Researcher: The binder covers a patch of helix, strand and loop on a Bacillus DNA-binding protein, where hydrophobic side chains lie among polar and charged ones.

The target sequence is: MRMNITPELKKWLAQELMITKDVAALLGVSNARVKALVKEGRLIPIKSEEKCTIFLRSEVVILKEELRINRSKFMKKDPKDK

The starting antibody Fv is: VH: QVQLQESGPGLVKPSETLSLTCTVSGFSISKYFMHWVRQAPGKGLEWLGVILPAVLAIYNTPFTSRLTISVDTSKNQFSLKLSSVTAADTAVYYCARSVIRAFDHWGQGTLVTVSS VL: EIVLTQSPDFQSVTPKEKVTITCRASQSVNKSLHWYQQKPDQSPKLLIKHATTLVSGIPSRFSGSGSGTDFTLTINSLEAEDAATYYCQQNINLLATFGQGTKLEIK

Here is the predicted structure of the unmutated complex.
């Protein structure tokens, strides 16, 4: 794979690459829940090492929407009841 | 209902550029990973590349010099251009969507023949 | 490049029998391994995602197992309509690869 390293690419990478705590914040869950999602295969890192696990924001956003939809299927249809 | 449809010329001359468009409905391509995959007659599936929601394309290594994948979000379309084609590029070309790495929806495919 | 090697390349099978197809990865793909069915002149159809998750609408006779490098697709009671070519696919690093395919025929 060949890429030119441009300011645009660098800006995109800074926004797109997420570590576990960023994923947890975006999904509104604990770090432990993020690790469980990875173990279940429901979220897949692009890089996973003992010291660092990296995810793509674009995939986490998709998972967030799927989790929202699935929650509404099995929960009361009036989400305003908090 | 999620639908993907490939379109483009079925015949391309050697050394020219193969150009295809995938038109999608039922979802916004700006929110999903979109792929091109091809299959030579009687052969297996070959992944060509992906375009991410942020309009970043990643190509399979053998194609990095010849392949361009681009998107037009206003038309809900994404495209493939493969330059300098030879008979080895004759294949059925599929567009596909992925959700967390699995290709859950595929187009019907379009045969492109590279011949004089 | 991550190479996926399927076994067998071809198998002639009897209806109602259990069929097992394997896929071996040249390096770990964790659970980012997916199975597709392709009938002649048709697009591939996703059967199993993330190694073990059955896709909605796919018959329960299909199952997947494995993690890391060794994966199995199982058809527990083969039906005539299961005659097709089956592909495994990995996408652990966004550089997807497919196995060479396994063709199943009905005796």
């Amino acid at each position: 794979m060949r890429m030119n390293i441009t300011p645009e690419l660098k800006k995109w990478l800074a926004q797109e690459l997420m570590i576990t705590k960023d994923v947890a914040a975006l999904l509104g869950v604990s770090n432990a829940r993020v690790k469980a999602l990875v173990k279940e295969g429901r979220l897949i890192p692009i890089k996973s090492e003992e010291k660092c696990t990296i995810f793509l924001r674009s995939e986490v956003v998709i998972l967030k929407e799927e989790l929202r939809i699935n929650r509404s299927k099995f929960m009361k249809k009036d989400p305003k009841d908090k | 209902q999620v639908q993907l449809q490939e379109s483009g010329p079925g015949l391309v001359k050697p050394s020219e550029t193969l150009s295809l468009t995938c038109t999608v409905s039922g979802f916004s391509i700006s929110k999903y990973f979109m792929h091109w995959v091809r299959q030579a007659p009687g052969k297996g599936l070959e992944w060509l590349g992906v375009i991410l929601p942020a309009v970043l394309a990643i190509y399979n290594t053998p194609f990095t010099s010849r392949l361009t994948i681009s998107v037009d979000t206003s038309k809900n379309q994404f495209s493939l251009k493969l330059s300098s084609v030879t008979a080895a590029d004759t294949a059925v070309y599929y567009c596909a969507r992925s959700v967390i790495r699995a290709f859950d929806h595929w187009g019907q495919g379009t045969l492109v023949t590279v011949s004089s | 490049e991550i190479v996926l090697t399927q076994s067998p390349d071809f198998q002639s099978v009897t209806p109602k029998e259990k069929v097992t197809i394997t896929c071996r990865a040249s390096q770990s793909v964790n659970k980012s391994l997916h199975w597709y069915q392709q009938k002649p002149d048709q697009s591939p159809k996703l059967l199993i995602k993330h190694a073990t998750t059955l896709v909605s609408g796919i018959p329960s006779r299909f199952s997947g197992s494995g993690s890391g490098t060794d994966f199995t697709l199982t058809i527990n009671s083969l039906e005539a309509e299961d005659a097709a070519t089956y592909y495994c696919q990995q996408n652990i690093n966004l550089l997807a690869t497919f196995g060479q395919g396994t063709k199943l025929e009905i005796k």

Modeller: The structures and binding changes alike are computed predictions, not measurements. HC and LC mark the binder's heavy and light chains, each numbered sequentially. Every step is compared with the baseline, the best design so far.

Researcher: The first step pairs HC I58W with HC R101L. HC I58 touches target M1, while HC R101, in CDR-H3, salt-bridges target E59 and hydrogen-bonds the I44 backbone. What happens to the interaction?

Modeller: It is predicted to loosen, so both are dropped. No reliable pose emerges. Leucine cannot make arginine's polar contacts, though the bulky tryptophan may also contribute.

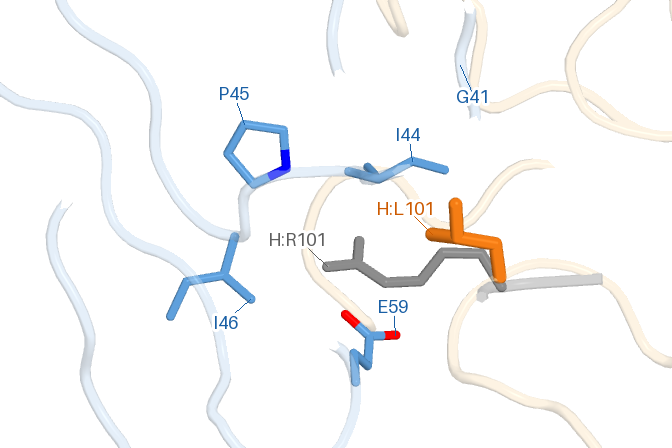
HC R101L laid onto the earlier pose, with the old side chain gray, the new one orange, and target residues including I44 and E59 blue. Throughout, dashed lines are the polar contacts of just the one model drawn; the text goes by what most predictions agree on, which may be fewer bonds.

Researcher: HC F33, in CDR-H1, rests against target L56, S58 and E59. Would HC F33I bind weaker or stronger?

Modeller: Probably neither; predicted binding is roughly equal, and the baseline stays. Isoleucine keeps only the target E59 contact, suggesting the ring's broader packing adds little.

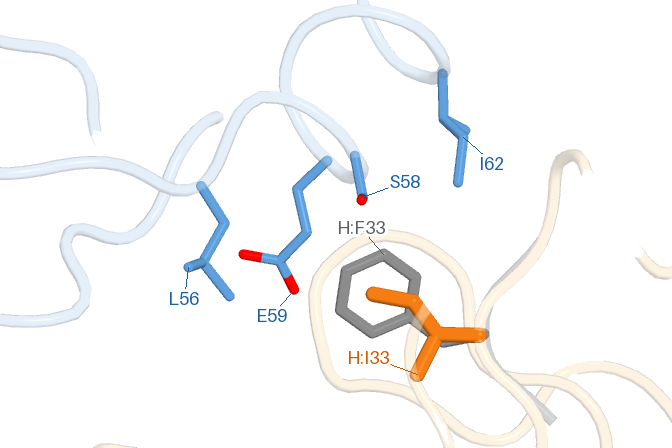
HC F33I beside target L56, S58 and E59.

Researcher: Does HC R101K with LC S32W improve affinity? The arginine holds target I44 and E59, and the CDR-L1 serine also touches I44.

Modeller: No, predicted affinity drops, with no dependable pose. Lysine keeps the charge but may miss arginine's hydrogen-bond geometry, or tryptophan may crowd target I44.

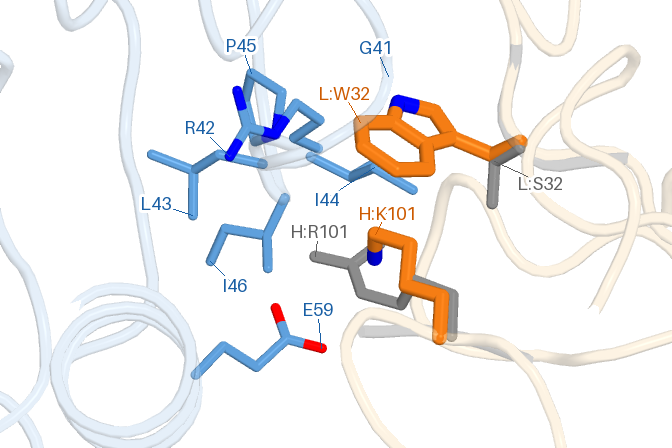
HC R101K and LC S32W laid onto the earlier pose, near target I44 and E59.

Researcher: HC Y32 lies against target I62, and LC I92 grazes target I44, P45 and I46. How does HC Y32F with LC I92V compare?

Modeller: It is modelled to bind much like the baseline, so neither is kept. Both new residues only brush the target. Contacts elsewhere form with target R2 and I62 and lapse at I44, S58 and E59, perhaps cancelling out.

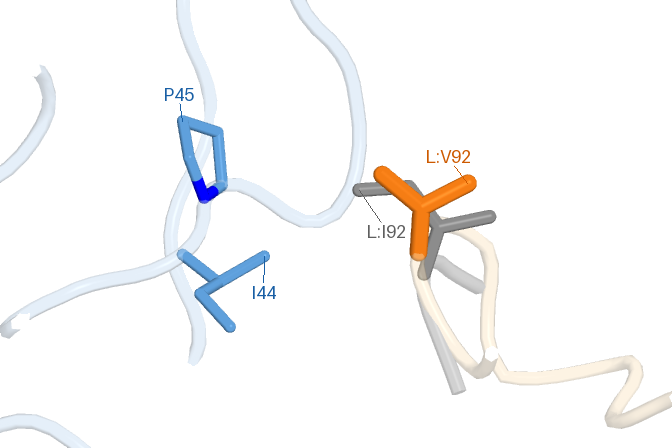
LC I92V beside target I44 and P45.

Researcher: HC R101I alone replaces the arginine bridging target I44 and E59. Does it retain less affinity?

Modeller: Yes, it is predicted to retain less, and its placement is uncertain. This isolates the arginine: a hydrophobic side chain apparently cannot replace its salt bridge and hydrogen bond.

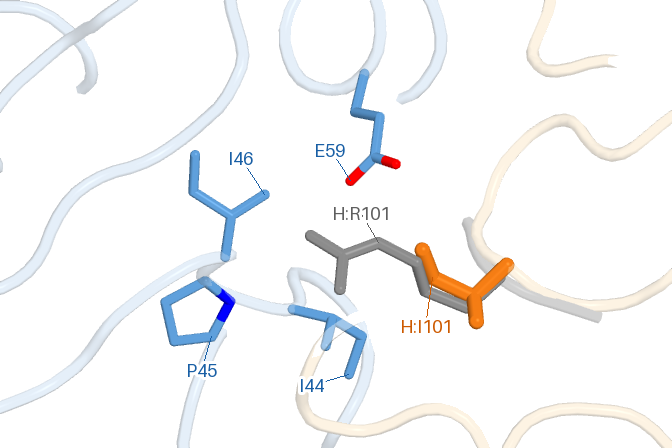
HC R101I with target I44, P45, I46 and E59.

Researcher: HC P53, in CDR-H2, sits against target S58. Is HC P53Q beneficial?

Modeller: Yes, the prediction favors it, and it joins the baseline. Glutamine keeps the contact and hydrogen-bonds target S58, which proline's side chain cannot do. That may explain the gain, though HC V55 also takes over from HC A54 on target W12, and contacts with target R2 appear.

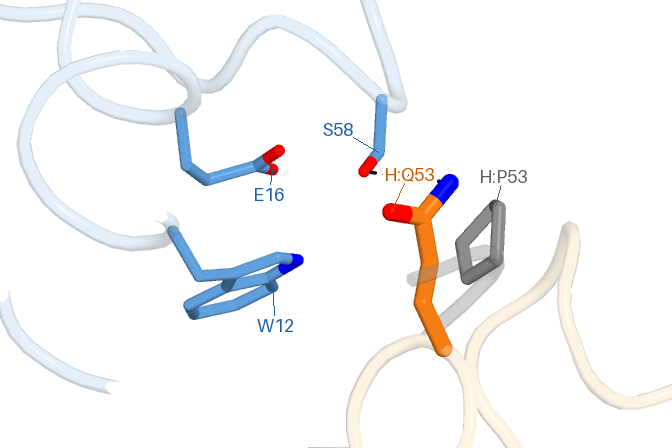
HC P53Q with target W12, E16 and S58.

Researcher: HC V99, in CDR-H3, only skims target I62 and E66. What does HC V99L do to the interaction?

Modeller: It loosens the modelled interaction, so valine stays. Leucine may be too long here, but there is no trustworthy pose to show why.

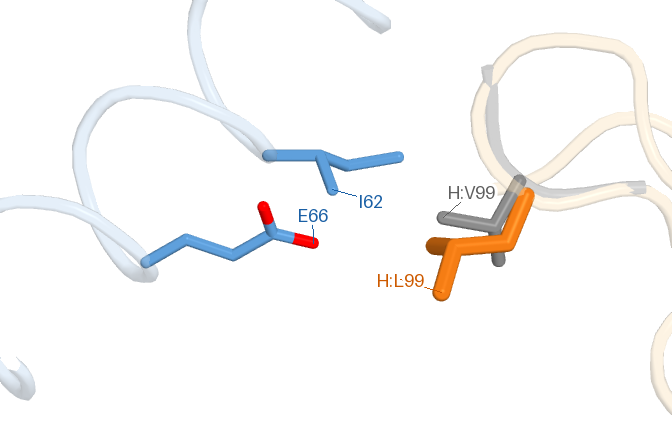
HC V99L near target I62 and E66.

Researcher: In CDR-L1, LC N30 has no lasting contact and LC S32 touches target I44. Would LC N30I with LC S32G bind weaker or stronger?

Modeller: Stronger, by the prediction, and both carry forward. Isoleucine settles on target P45, while glycine hardly reaches I44. LC H50 replaces HC I100 against target I44, and HC R101 gains a backbone hydrogen bond with target E59. Added hydrophobic contact, extra room or both could be responsible.

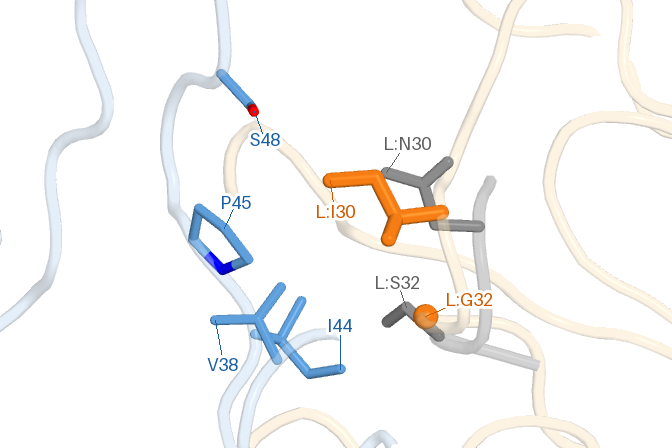
LC N30I and LC S32G near target I44 and P45.

Researcher: HC V99 now meets target I62, and LC K31 meets target G41. Does HC V99S with LC K31E improve affinity?

Modeller: No, computed affinity drops sharply. Serine scarcely reaches target I62, glutamate stays on G41, and LC I30 loses target P45. Lost packing could be to blame, as could negative charge near target E40.

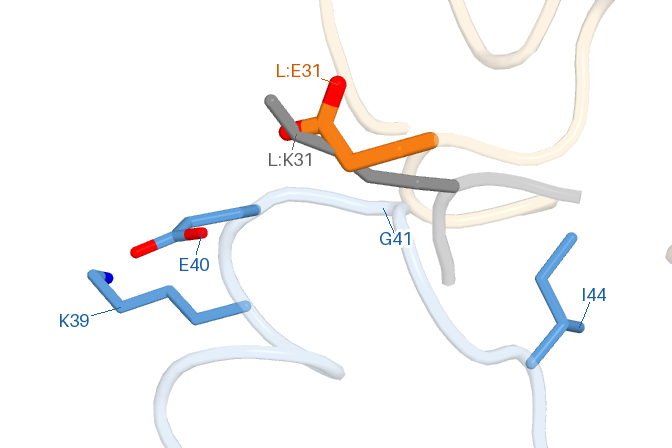
LC K31E with target K39, E40 and G41.

Researcher: HC Y59 touches target R2. LC H50, in CDR-L2, hydrogen-bonds the target G41 backbone and touches I44. How does HC Y59T with LC H50D compare?

Modeller: It is predicted to bind far more weakly, without a settled pose. Aspartate would normally be unable to donate a hydrogen bond as histidine can, but losing the tyrosine may matter too.

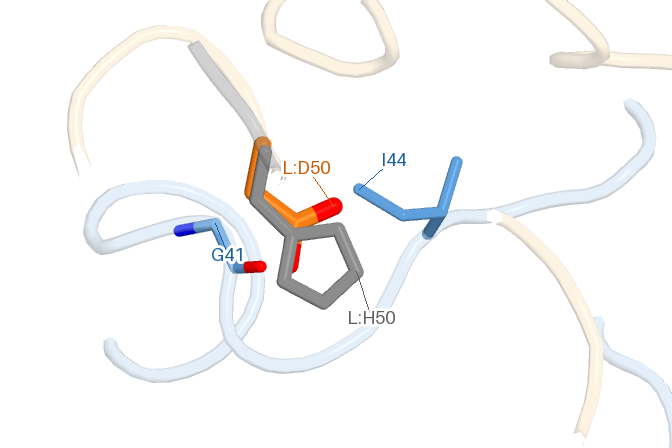
LC H50D laid onto the earlier pose, beside target G41 and I44.

Researcher: HC F33 still lies on target L56, S58 and E59. Does HC F33H retain less affinity?

Modeller: No, it is expected to hold more, and becomes the baseline. Histidine keeps the target E59 contact and hydrogen-bonds S58, while HC Q53 gives up its own bond there. Since isoleucine makes no difference, polarity seems to be the advantage.

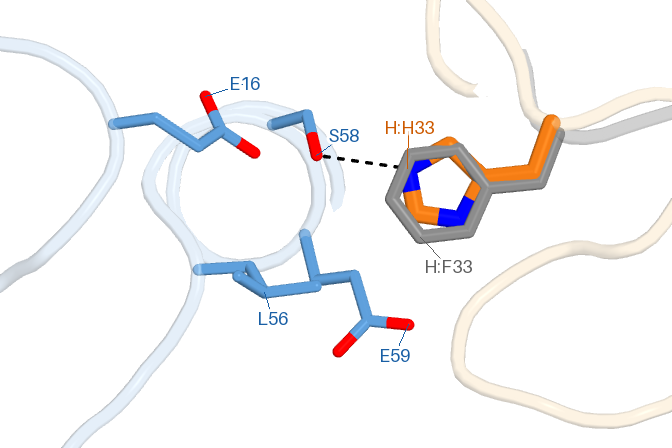
HC F33H with target L56, S58 and E59.

Researcher: HC V55, in CDR-H2, leans on target W12. Is HC V55D beneficial?

Modeller: No, it is predicted to be detrimental. Aspartate finds no stable contact, and HC Q53 loses its packing against target S58. The tryptophan probably prefers a nonpolar neighbor.

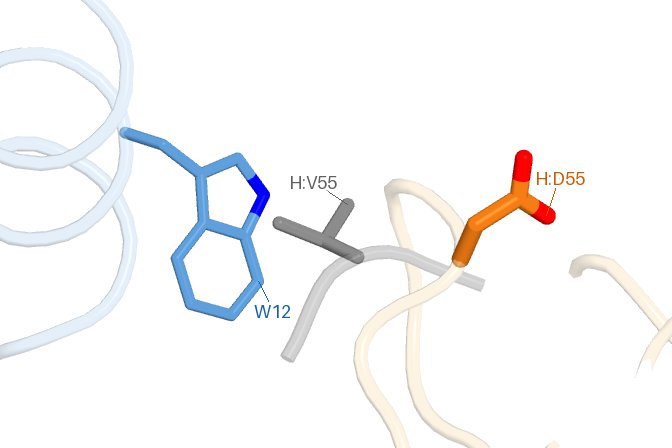
HC V55D beside target W12.

Researcher: HC I100 touches target I62 and L63. HC R101 bonds to the target I44 and P45 backbones and pairs with E59. What does HC I100H with HC R101M do?

Modeller: It greatly loosens the predicted interaction. Histidine adds hydrogen bonds to target E59 and E66, but methionine keeps only packing on I44. The new bonds apparently cannot offset losing the arginine, the isoleucine or both.

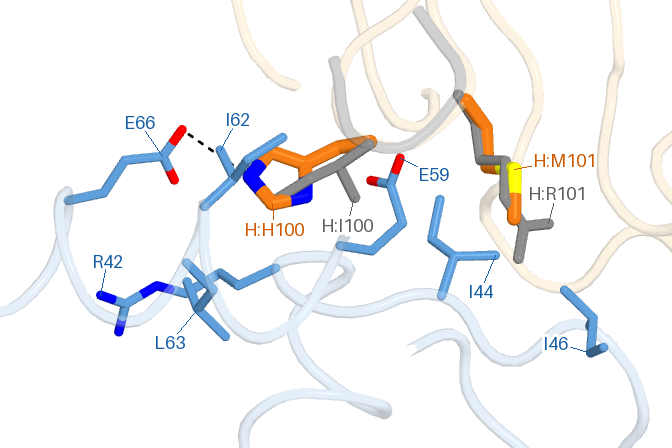
HC I100H and HC R101M with target I44, E59, I62 and E66.

Researcher: HC Y32 rests on target I62, while LC L95, in CDR-L3, has no consistent contact. Would HC Y32R with LC L95Q bind weaker or stronger?

Modeller: Stronger, as modelled, so both enter the baseline. Arginine still touches target I62, and glutamine gains no steady partner. The contacts do not explain the gain, and neither change can be credited alone.

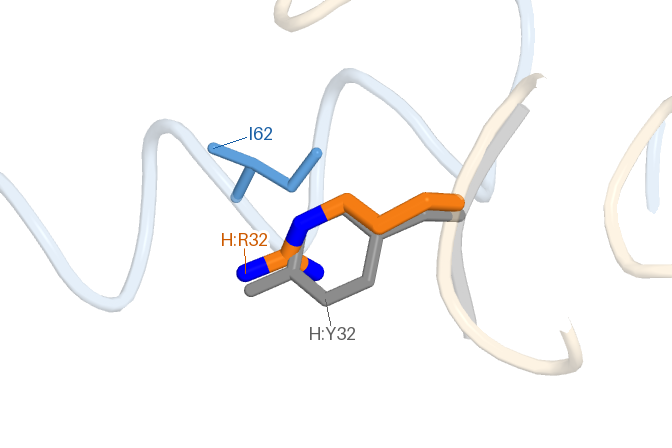
HC Y32R beside target I62.

Researcher: HC I100 now sits against target E59 and I62. Does HC I100P improve affinity?

Modeller: No, predicted affinity falls steeply, despite new hydrogen bonds elsewhere. Proline keeps target E59 but loses I62, and may also distort the loop carrying HC R101.

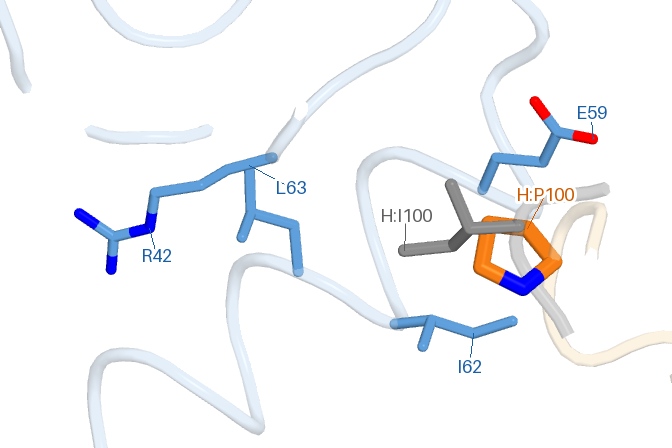
HC I100P with target E59, I62 and L63.

Researcher: HC H33 hydrogen-bonds target S58, and HC L56 touches target M3 and W12. How does HC H33F with HC L56V compare?

Modeller: It is computed to bind more weakly, so neither is kept. Phenylalanine regains target L56 but loses the S58 bond, while valine touches target M3, L9 and W12. That fits histidine's earlier advantage, although valine may share the blame.

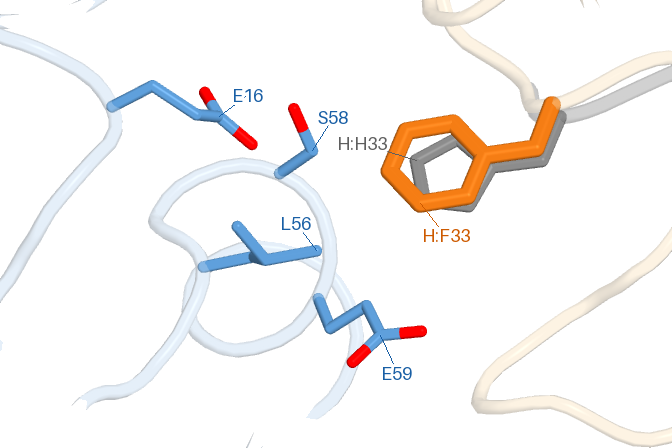
HC H33F with target L56, S58 and E59.

Researcher: Which design is best overall?

Modeller: The one carrying HC Y32R, F33H and P53Q with LC N30I, S32G and L95Q. It is predicted to bind far better than the start, with moderate confidence in its interface.

Its sequence is: VH: QVQLQESGPGLVKPSETLSLTCTVSGFSISKRHMHWVRQAPGKGLEWLGVILQAVLAIYNTPFTSRLTISVDTSKNQFSLKLSSVTAADTAVYYCARSVIRAFDHWGQGTLVTVSS VL: EIVLTQSPDFQSVTPKEKVTITCRASQSVIKGLHWYQQKPDQSPKLLIKHATTLVSGIPSRFSGSGSGTDFTLTINSLEAEDAATYYCQQNINLQATFGQGTKLEIK

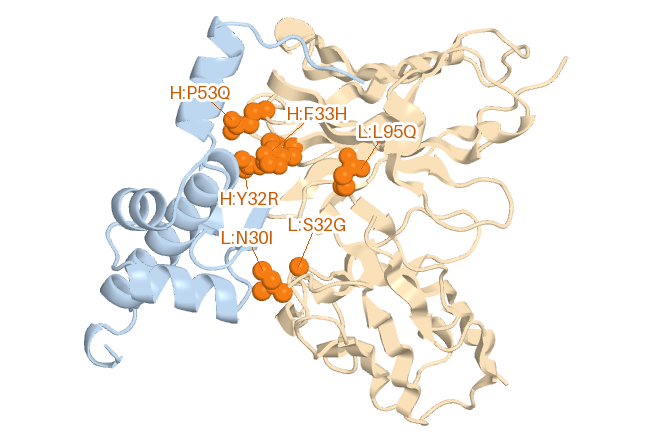
The whole final complex, with the target pale blue, the binder pale orange, and side chains that differ from the start as orange spheres.

Researcher: What does this target want from a binder?

Modeller: The predictions favor arginine at HC 101, linking target E59 to the I44 and P45 backbones; every variant replacing it fares worse. They also favor hydrogen-bonding side chains near target S58, namely HC H33 and HC Q53.

Around these, they favor hydrophobic packing: HC V55 on target W12, and HC V99 and HC I100 on target I62. Support for LC I30 on target P45, a tiny LC G32, LC K31 and LC H50 by target G41, and HC R32 with LC Q95 comes only from paired changes.

They disfavor proline at HC 100, leucine at HC 99 and aspartate facing target W12. Less certainly, they disfavor acidic residues near target G41 and bulk at LC 32. Extra hydrogen bonds do not rescue predicted binding when the central CDR-H3 contacts are lost.